How does an antibody grip a helical surface where greasy side chains lie among polar and charged ones? It has to cover the nonpolar patches without stranding polar groups away from water or a partner. The target posing this problem is the lactose-specific IIa component of the PTS system from Bacillota.

Target sequence: MICFQIISSSGAAKSSYIEAMRYARKFDFEKAEELIEEGKKEYLKAHEAHSELIYKETNGEKIDFSLILMHAEDQLMAADNFRLICEENISILKLVKDLK

Starting antibody Fv: VH: QVQLVQSGAEVKKPGSSVKVSCKASGYTFTDYSIEWVRQAPGQGLEWMGIILTSRGLADYNQRFKGRVTITADESTSTAYMELSSLRSEDTAVYYCARGARPSSLIPALWGQGTLVTVSS VL: DIVMTQTPLSLSVTPGQPASISCRSSQSLLRSTGYNYLHWYLQKPGQSPQLLIYEADKRFSGVPDRFSGSGSGTDFTLKISRVEAEDVGVYYCMQADWDSVTFGQGTKLEIK

Predicted structure:
Amino acid sequence: MICFQIISSSGAAKSSYIEAMRYARKFDFEKAEELIEEGKKEYLKAHEAHSELIYKETNGEKIDFSLILMHAEDQLMAADNFRLICEENISILKLVKDLK
Amino acid sequence: QVQLVQSGAEVKKPGSSVKVSCKASGYTFTDYSIEWVRQAPGQGLEWMGIILTSRGLADYNQRFKGRVTITADESTSTAYMELSSLRSEDTAVYYCARGARPSSLIPALWGQGTLVTVSS
Amino acid sequence: DIVMTQTPLSLSVTPGQPASISCRSSQSLLRSTGYNYLHWYLQKPGQSPQLLIYEADKRFSGVPDRFSGSGSGTDFTLKISRVEAEDVGVYYCMQADWDSVTFGQGTKLEIK
């Protein structure tokens, strides 16, 4: 269940960040900001689940390698990377709007 | 409209297997996990397992000890639950469900249920 | 597994009167985020379960406001402010711990 929560919430965060960039390309920065905040909420859920997994390991539970664990780690990293890309793209698009 | 439509009722003999289908429509199948819950006649609800439909990775209630296999077919937007080595105690209505949103693993939208009868 | 205990197991209510159902868990359901992972379902006769309340006190979309949830940790309550005929069925609490998902035994609500 922990890995499923990480993957599901990371996927939702990534989707929100992608949609935010699509609205920002139309210079709809208000909608883009709403979507970024939704993505951050979803990322926090993924981070909470990941923190629970770390807590179990540091308290002596053996966490076996599995495909779902590897997928969960990949998706968490991807979601945070999409946040950074989204924020930079919006900053650039604000400069582009100012030049028009 | 979002729907989960399950296969029809089945009658099975002890020791055999059953495979229940759950066809999803009205949404992107791979964005959501599918969960399975059963209910014996006159009894409460029992969670069976979950599948991550995008990767075909499943996790199960330990009570079933490898008798249950949950799979998904992305090309038909259909999840499956197969229960093997059937016993009379496995007579139940079997439900598939998904969350309200991709991030939610709380069963919110349910199929109509599939009655599986195991008679000796 | 976390054991979920509902009381009462059966409840008979005059229409228009309030009803209250308790759910106790064998372990705390309060997460470090401050949320309780306790949910309430209604199964009307002949129907699939329907979600009423999620995360202890949040009403699911389309659920009438006469339904409310409260509680934290190990003790939770579902309240119906004024019972209607359509509220008949079996009520279940559900917990979704990190390692398990379990339901309460159910509380059957009937109209007097």

All structures here are computer models, and every effect on binding is predicted from those models rather than measured. Numbering runs sequentially along each chain, and antibody residues are marked heavy or light. Each mutant is made from and compared with the template, the best design so far.

## Heavy S103G

Problem: What happens when this CDR-H3 serine loses its side chain?

Solution: The mutant is a poorer predicted binder. The serine packs against target S9 and hydrogen-bonds to target E42, with a backbone hydrogen bond to target Q5. The mutant has no reliable pose, but glycine plausibly gives up side-chain contacts and loosens the loop.

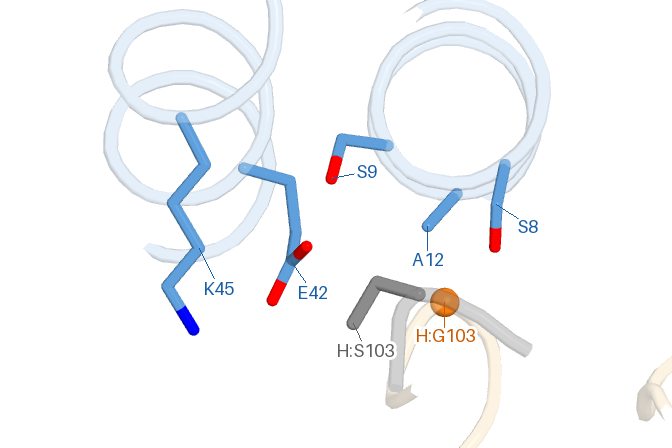
Heavy S103G, with the old side chain in gray, the new residue in orange, and target S8, S9, A12, E42 and K45 in blue. Only one of the repeated predictions is pictured each time, with dashes for its possible hydrogen bonds; the discussion ignores those that don't recur across predictions.

## Heavy S33D

Problem: How does a negative charge fare at this CDR-H1 position?

Solution: Aspartate makes a poorer predicted binder. The serine only grazes target F4 and S8, and the mutant cannot be placed with confidence. A charge may be costly so near the nonpolar ring of target F4.

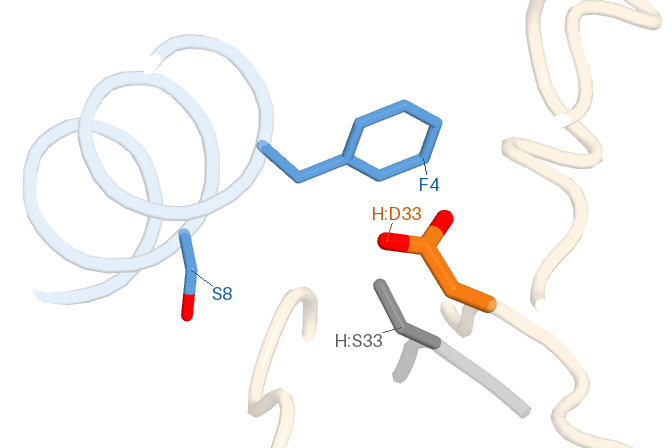
Heavy S33D beside target F4 and S8.

## Light T33H

Problem: What does histidine do in place of this CDR-L1 threonine?

Solution: The result is a comparable predicted binder, and the template stays. Threonine rests against target E48, whereas histidine rests against target L44, and heavy S103 gains contact with target A12. The exchange appears roughly even.

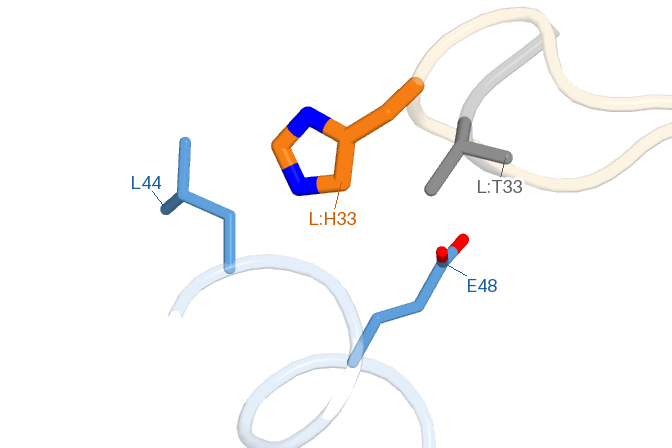
Light T33H with target L44 and E48.

## Heavy I51L

Problem: Does moving a side-chain branch in CDR-H2 matter?

Solution: It does, as this mutant is a poorer predicted binder. Isoleucine scarcely reaches target F4, and the leucine model is too uncertain to read, so contacts do not explain the loss.

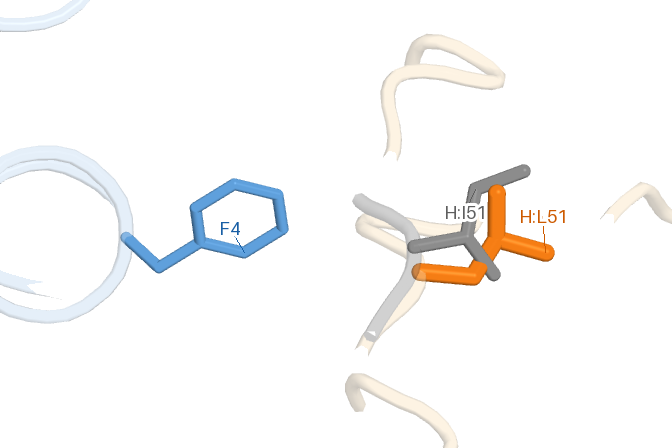
Heavy I51L near target F4.

## Heavy I50V

Problem: What follows from shortening the neighbouring CDR-H2 isoleucine?

Solution: A poorer predicted binder results. Isoleucine lies against target M1 and F4. No dependable pose emerges for valine, but with one carbon fewer it may fill this nonpolar patch less well.

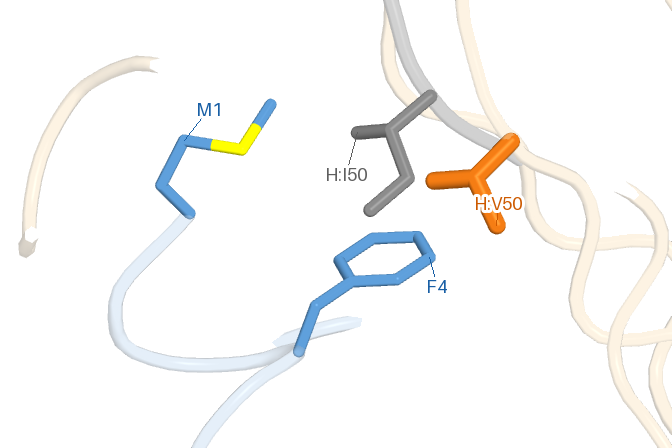
Heavy I50V with target M1 and F4.

## Heavy L52I

Problem: How does isoleucine compare with leucine at this CDR-H2 position?

Solution: The mutant is a far poorer predicted binder. Leucine packs against target F4 and I7, while the mutant's contacts are uncertain. The two residues match in size and are similarly greasy, which suggests that branching next to the backbone gives the wrong shape here.

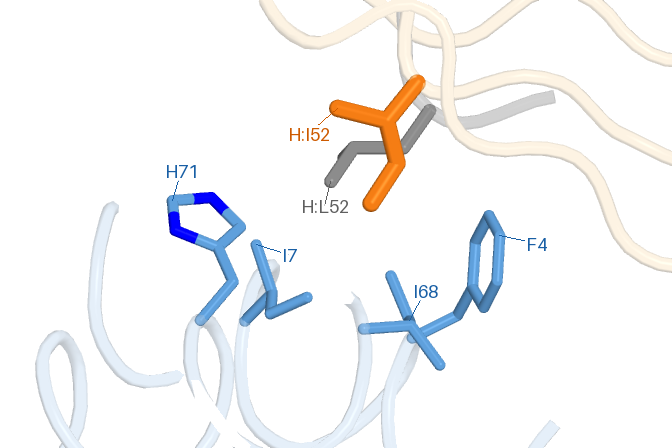
Heavy L52I among target F4, I7, I68 and H71.

## Light R31Y

Problem: What if this CDR-L1 arginine becomes tyrosine?

Solution: With tyrosine, the design is a poorer predicted binder. Arginine only brushes target E48, though opposite charges can attract without close contact. Losing that attraction is a possible cause, but there is no trustworthy mutant pose to check.

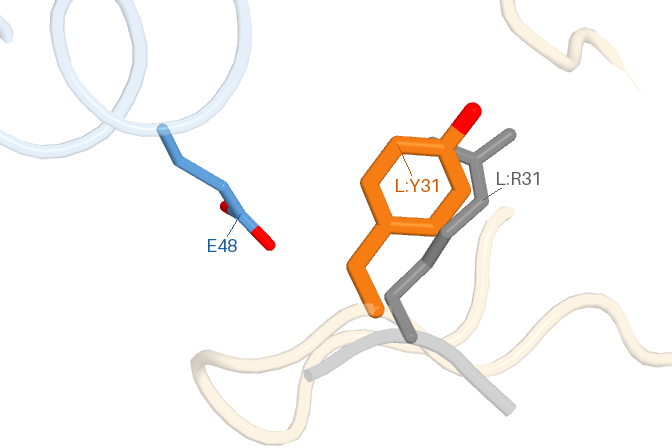
Light R31Y near target E48.

## Light A96N

Problem: How does an amide fare in place of this CDR-L3 methyl group?

Solution: This mutant is a better predicted binder and becomes the template. Alanine has no consistent target contact, whereas asparagine brings a backbone hydrogen bond to target Q5. That polar link may outweigh the contact lost between heavy L52 and target I7.

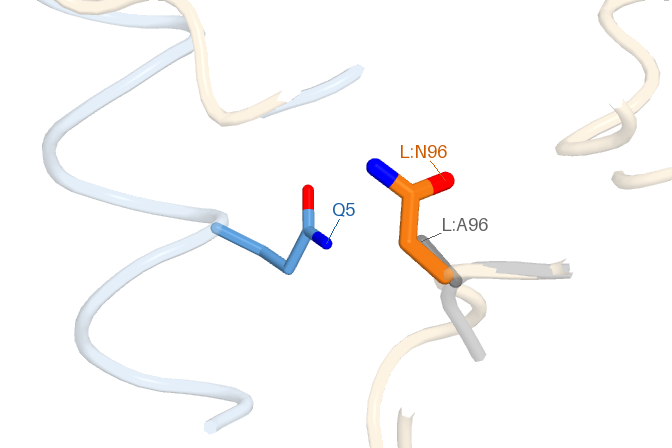
Light A96N near target Q5, with the old binder laid onto the new pose.

## Light S32R

Problem: What does a positive charge do at this CDR-L1 position?

Solution: Arginine gives a similar predicted binder and is not kept. Serine hydrogen-bonds to target E48 through backbone and side chain. Arginine retains only the backbone bond and forms no salt bridge, so its charge seems to add little.

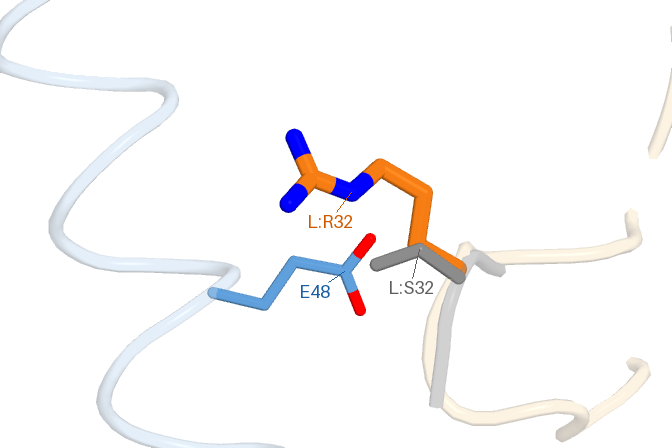
Light S32R beside target E48.

## Heavy R55E

Problem: What comes of reversing this CDR-H2 charge?

Solution: The mutant is neither a better nor a poorer predicted binder, so arginine stays. Both residues lie against target H71 and hydrogen-bond to it, plausibly because histidine can donate or accept. Elsewhere, heavy L52 regains target I7 and heavy D59 reaches target M1, while heavy L57 loses target L67.

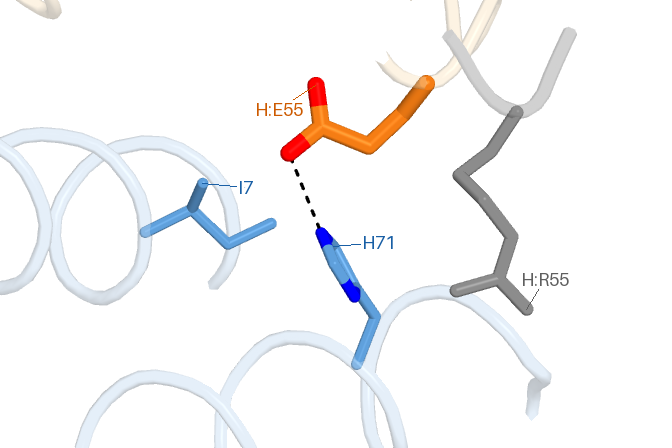
Heavy R55E with target I7 and H71.

## Heavy S103Y

Problem: What happens when this CDR-H3 serine becomes a large aromatic residue?

Solution: Tyrosine yields a better predicted binder and joins light A96N in the template. In the pose modelled with light A96N, serine lies against target S8 and G11, with a backbone hydrogen bond to target S8. Tyrosine has the same partners, so they alone do not explain the gain. Its ring may cover more of the helix where target G11 has no side chain, which would also fit glycine's poorer showing.

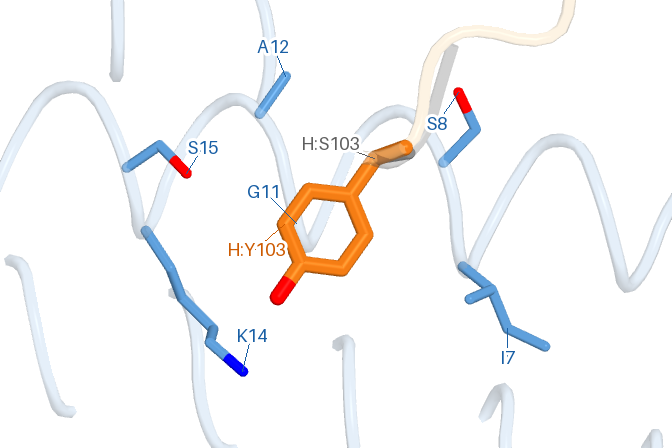
Heavy S103Y with target I7, S8, G11, A12, K14 and S15.

## Light S32D

Problem: How does aspartate fare where arginine was tried in CDR-L1?

Solution: It makes a roughly equivalent predicted binder, and serine stays. The backbone hydrogen bond to target E48 survives, but the side-chain bond gives way to a close approach of like charges. A new hydrogen bond from light T33 to target E48 may compensate.

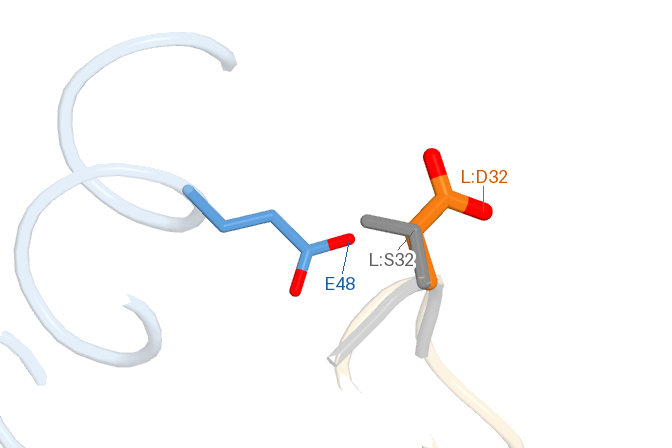
Light S32D beside target E48.

## Heavy I50Y

Problem: What follows from enlarging this CDR-H2 isoleucine to tyrosine?

Solution: The outcome is a far poorer predicted binder. Isoleucine now packs against target F4, and tyrosine reaches target M1 as well. Heavy L57 trades target L67 for target F4 and H71, heavy R101 gains a salt bridge with target E38, and light T33 leaves target K45. These scattered changes suggest that the ring disturbs the overall fit. Since valine also loses ground, the space seems suited to isoleucine's size.

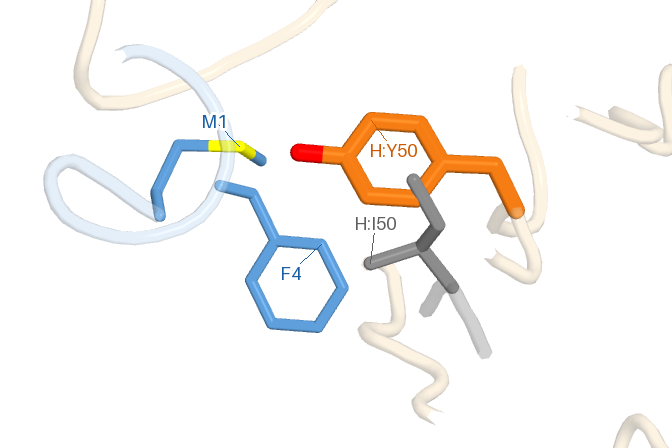
Heavy I50Y with target M1 and F4.

## Heavy L105S

Problem: What if this CDR-H3 leucine becomes small and polar?

Solution: The serine mutant is a far poorer predicted binder. Leucine nestles against target F4, Q5 and S8, while serine only skims the latter two. A new backbone hydrogen bond between light T33 and target E48 apparently cannot repay the lost nonpolar packing.

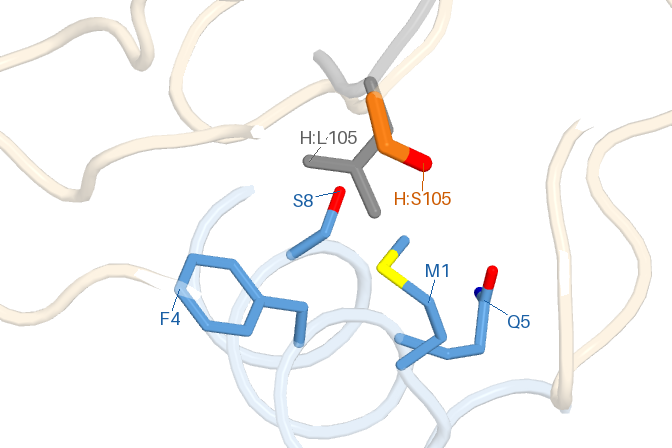
Heavy L105S among target M1, F4, Q5 and S8.

## Heavy S33F

Problem: How does phenylalanine fare where aspartate was tried in CDR-H1?

Solution: This mutation gives a better predicted binder and is carried forward. Serine makes no lasting target contact in the template, whereas phenylalanine packs against target F4, I7 and S8. The ring probably fills a largely nonpolar gap, consistent with the poorer result for aspartate.

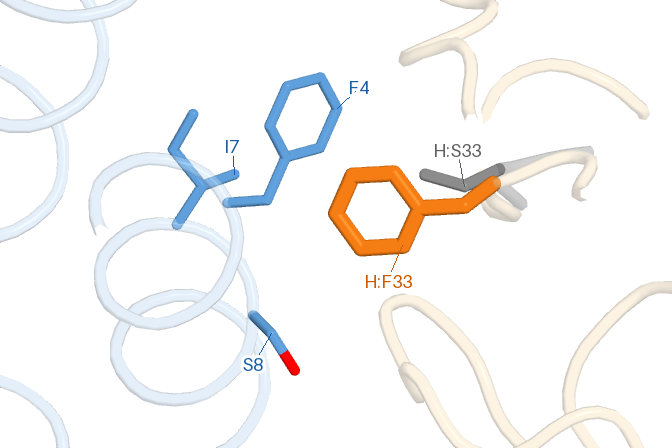
Heavy S33F with target F4, I7 and S8.

## What the predictions favor

The best design combines light A96N, heavy S103Y and heavy S33F. It is a far better predicted binder than the start, and its interface is modelled with moderate confidence.

Final sequence: VH: QVQLVQSGAEVKKPGSSVKVSCKASGYTFTDYFIEWVRQAPGQGLEWMGIILTSRGLADYNQRFKGRVTITADESTSTAYMELSSLRSEDTAVYYCARGARPYSLIPALWGQGTLVTVSS VL: DIVMTQTPLSLSVTPGQPASISCRSSQSLLRSTGYNYLHWYLQKPGQSPQLLIYEADKRFSGVPDRFSGSGSGTDFTLKISRVEAEDVGVYYCMQNDWDSVTFGQGTKLEIK

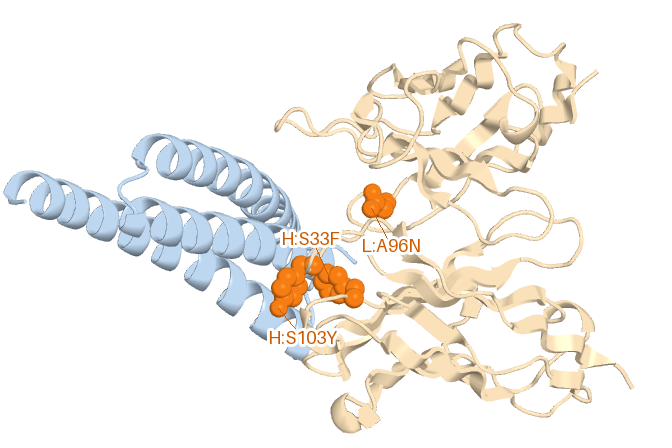
The whole final complex, with the target in pale blue, the binder in pale orange and the side chains that differ from the start as orange spheres.

The predictions favor a closely fitted nonpolar cluster around target F4: phenylalanine at heavy 33, isoleucine at heavy 50, and leucines at heavy 52 and 105. They also favor tyrosine at heavy 103, over target S8 and G11, and asparagine at light 96, although its hydrogen bond to target Q5 is not seen in the final model.

Light R31, S32 and T33 gather around target E48, and positions 32 and 33 tolerate the polar replacements tried. Light W98 spans target I2, Q5, E48, A49 and E52, and heavy L57 covers target L67 and I68, though no mutation tests either.

The changes to avoid, as modelled, are a negative charge at heavy 33, resizing heavy 50, shifting the branch at heavy 51 or 52, shrinking heavy 103 or 105, and tyrosine at light 31.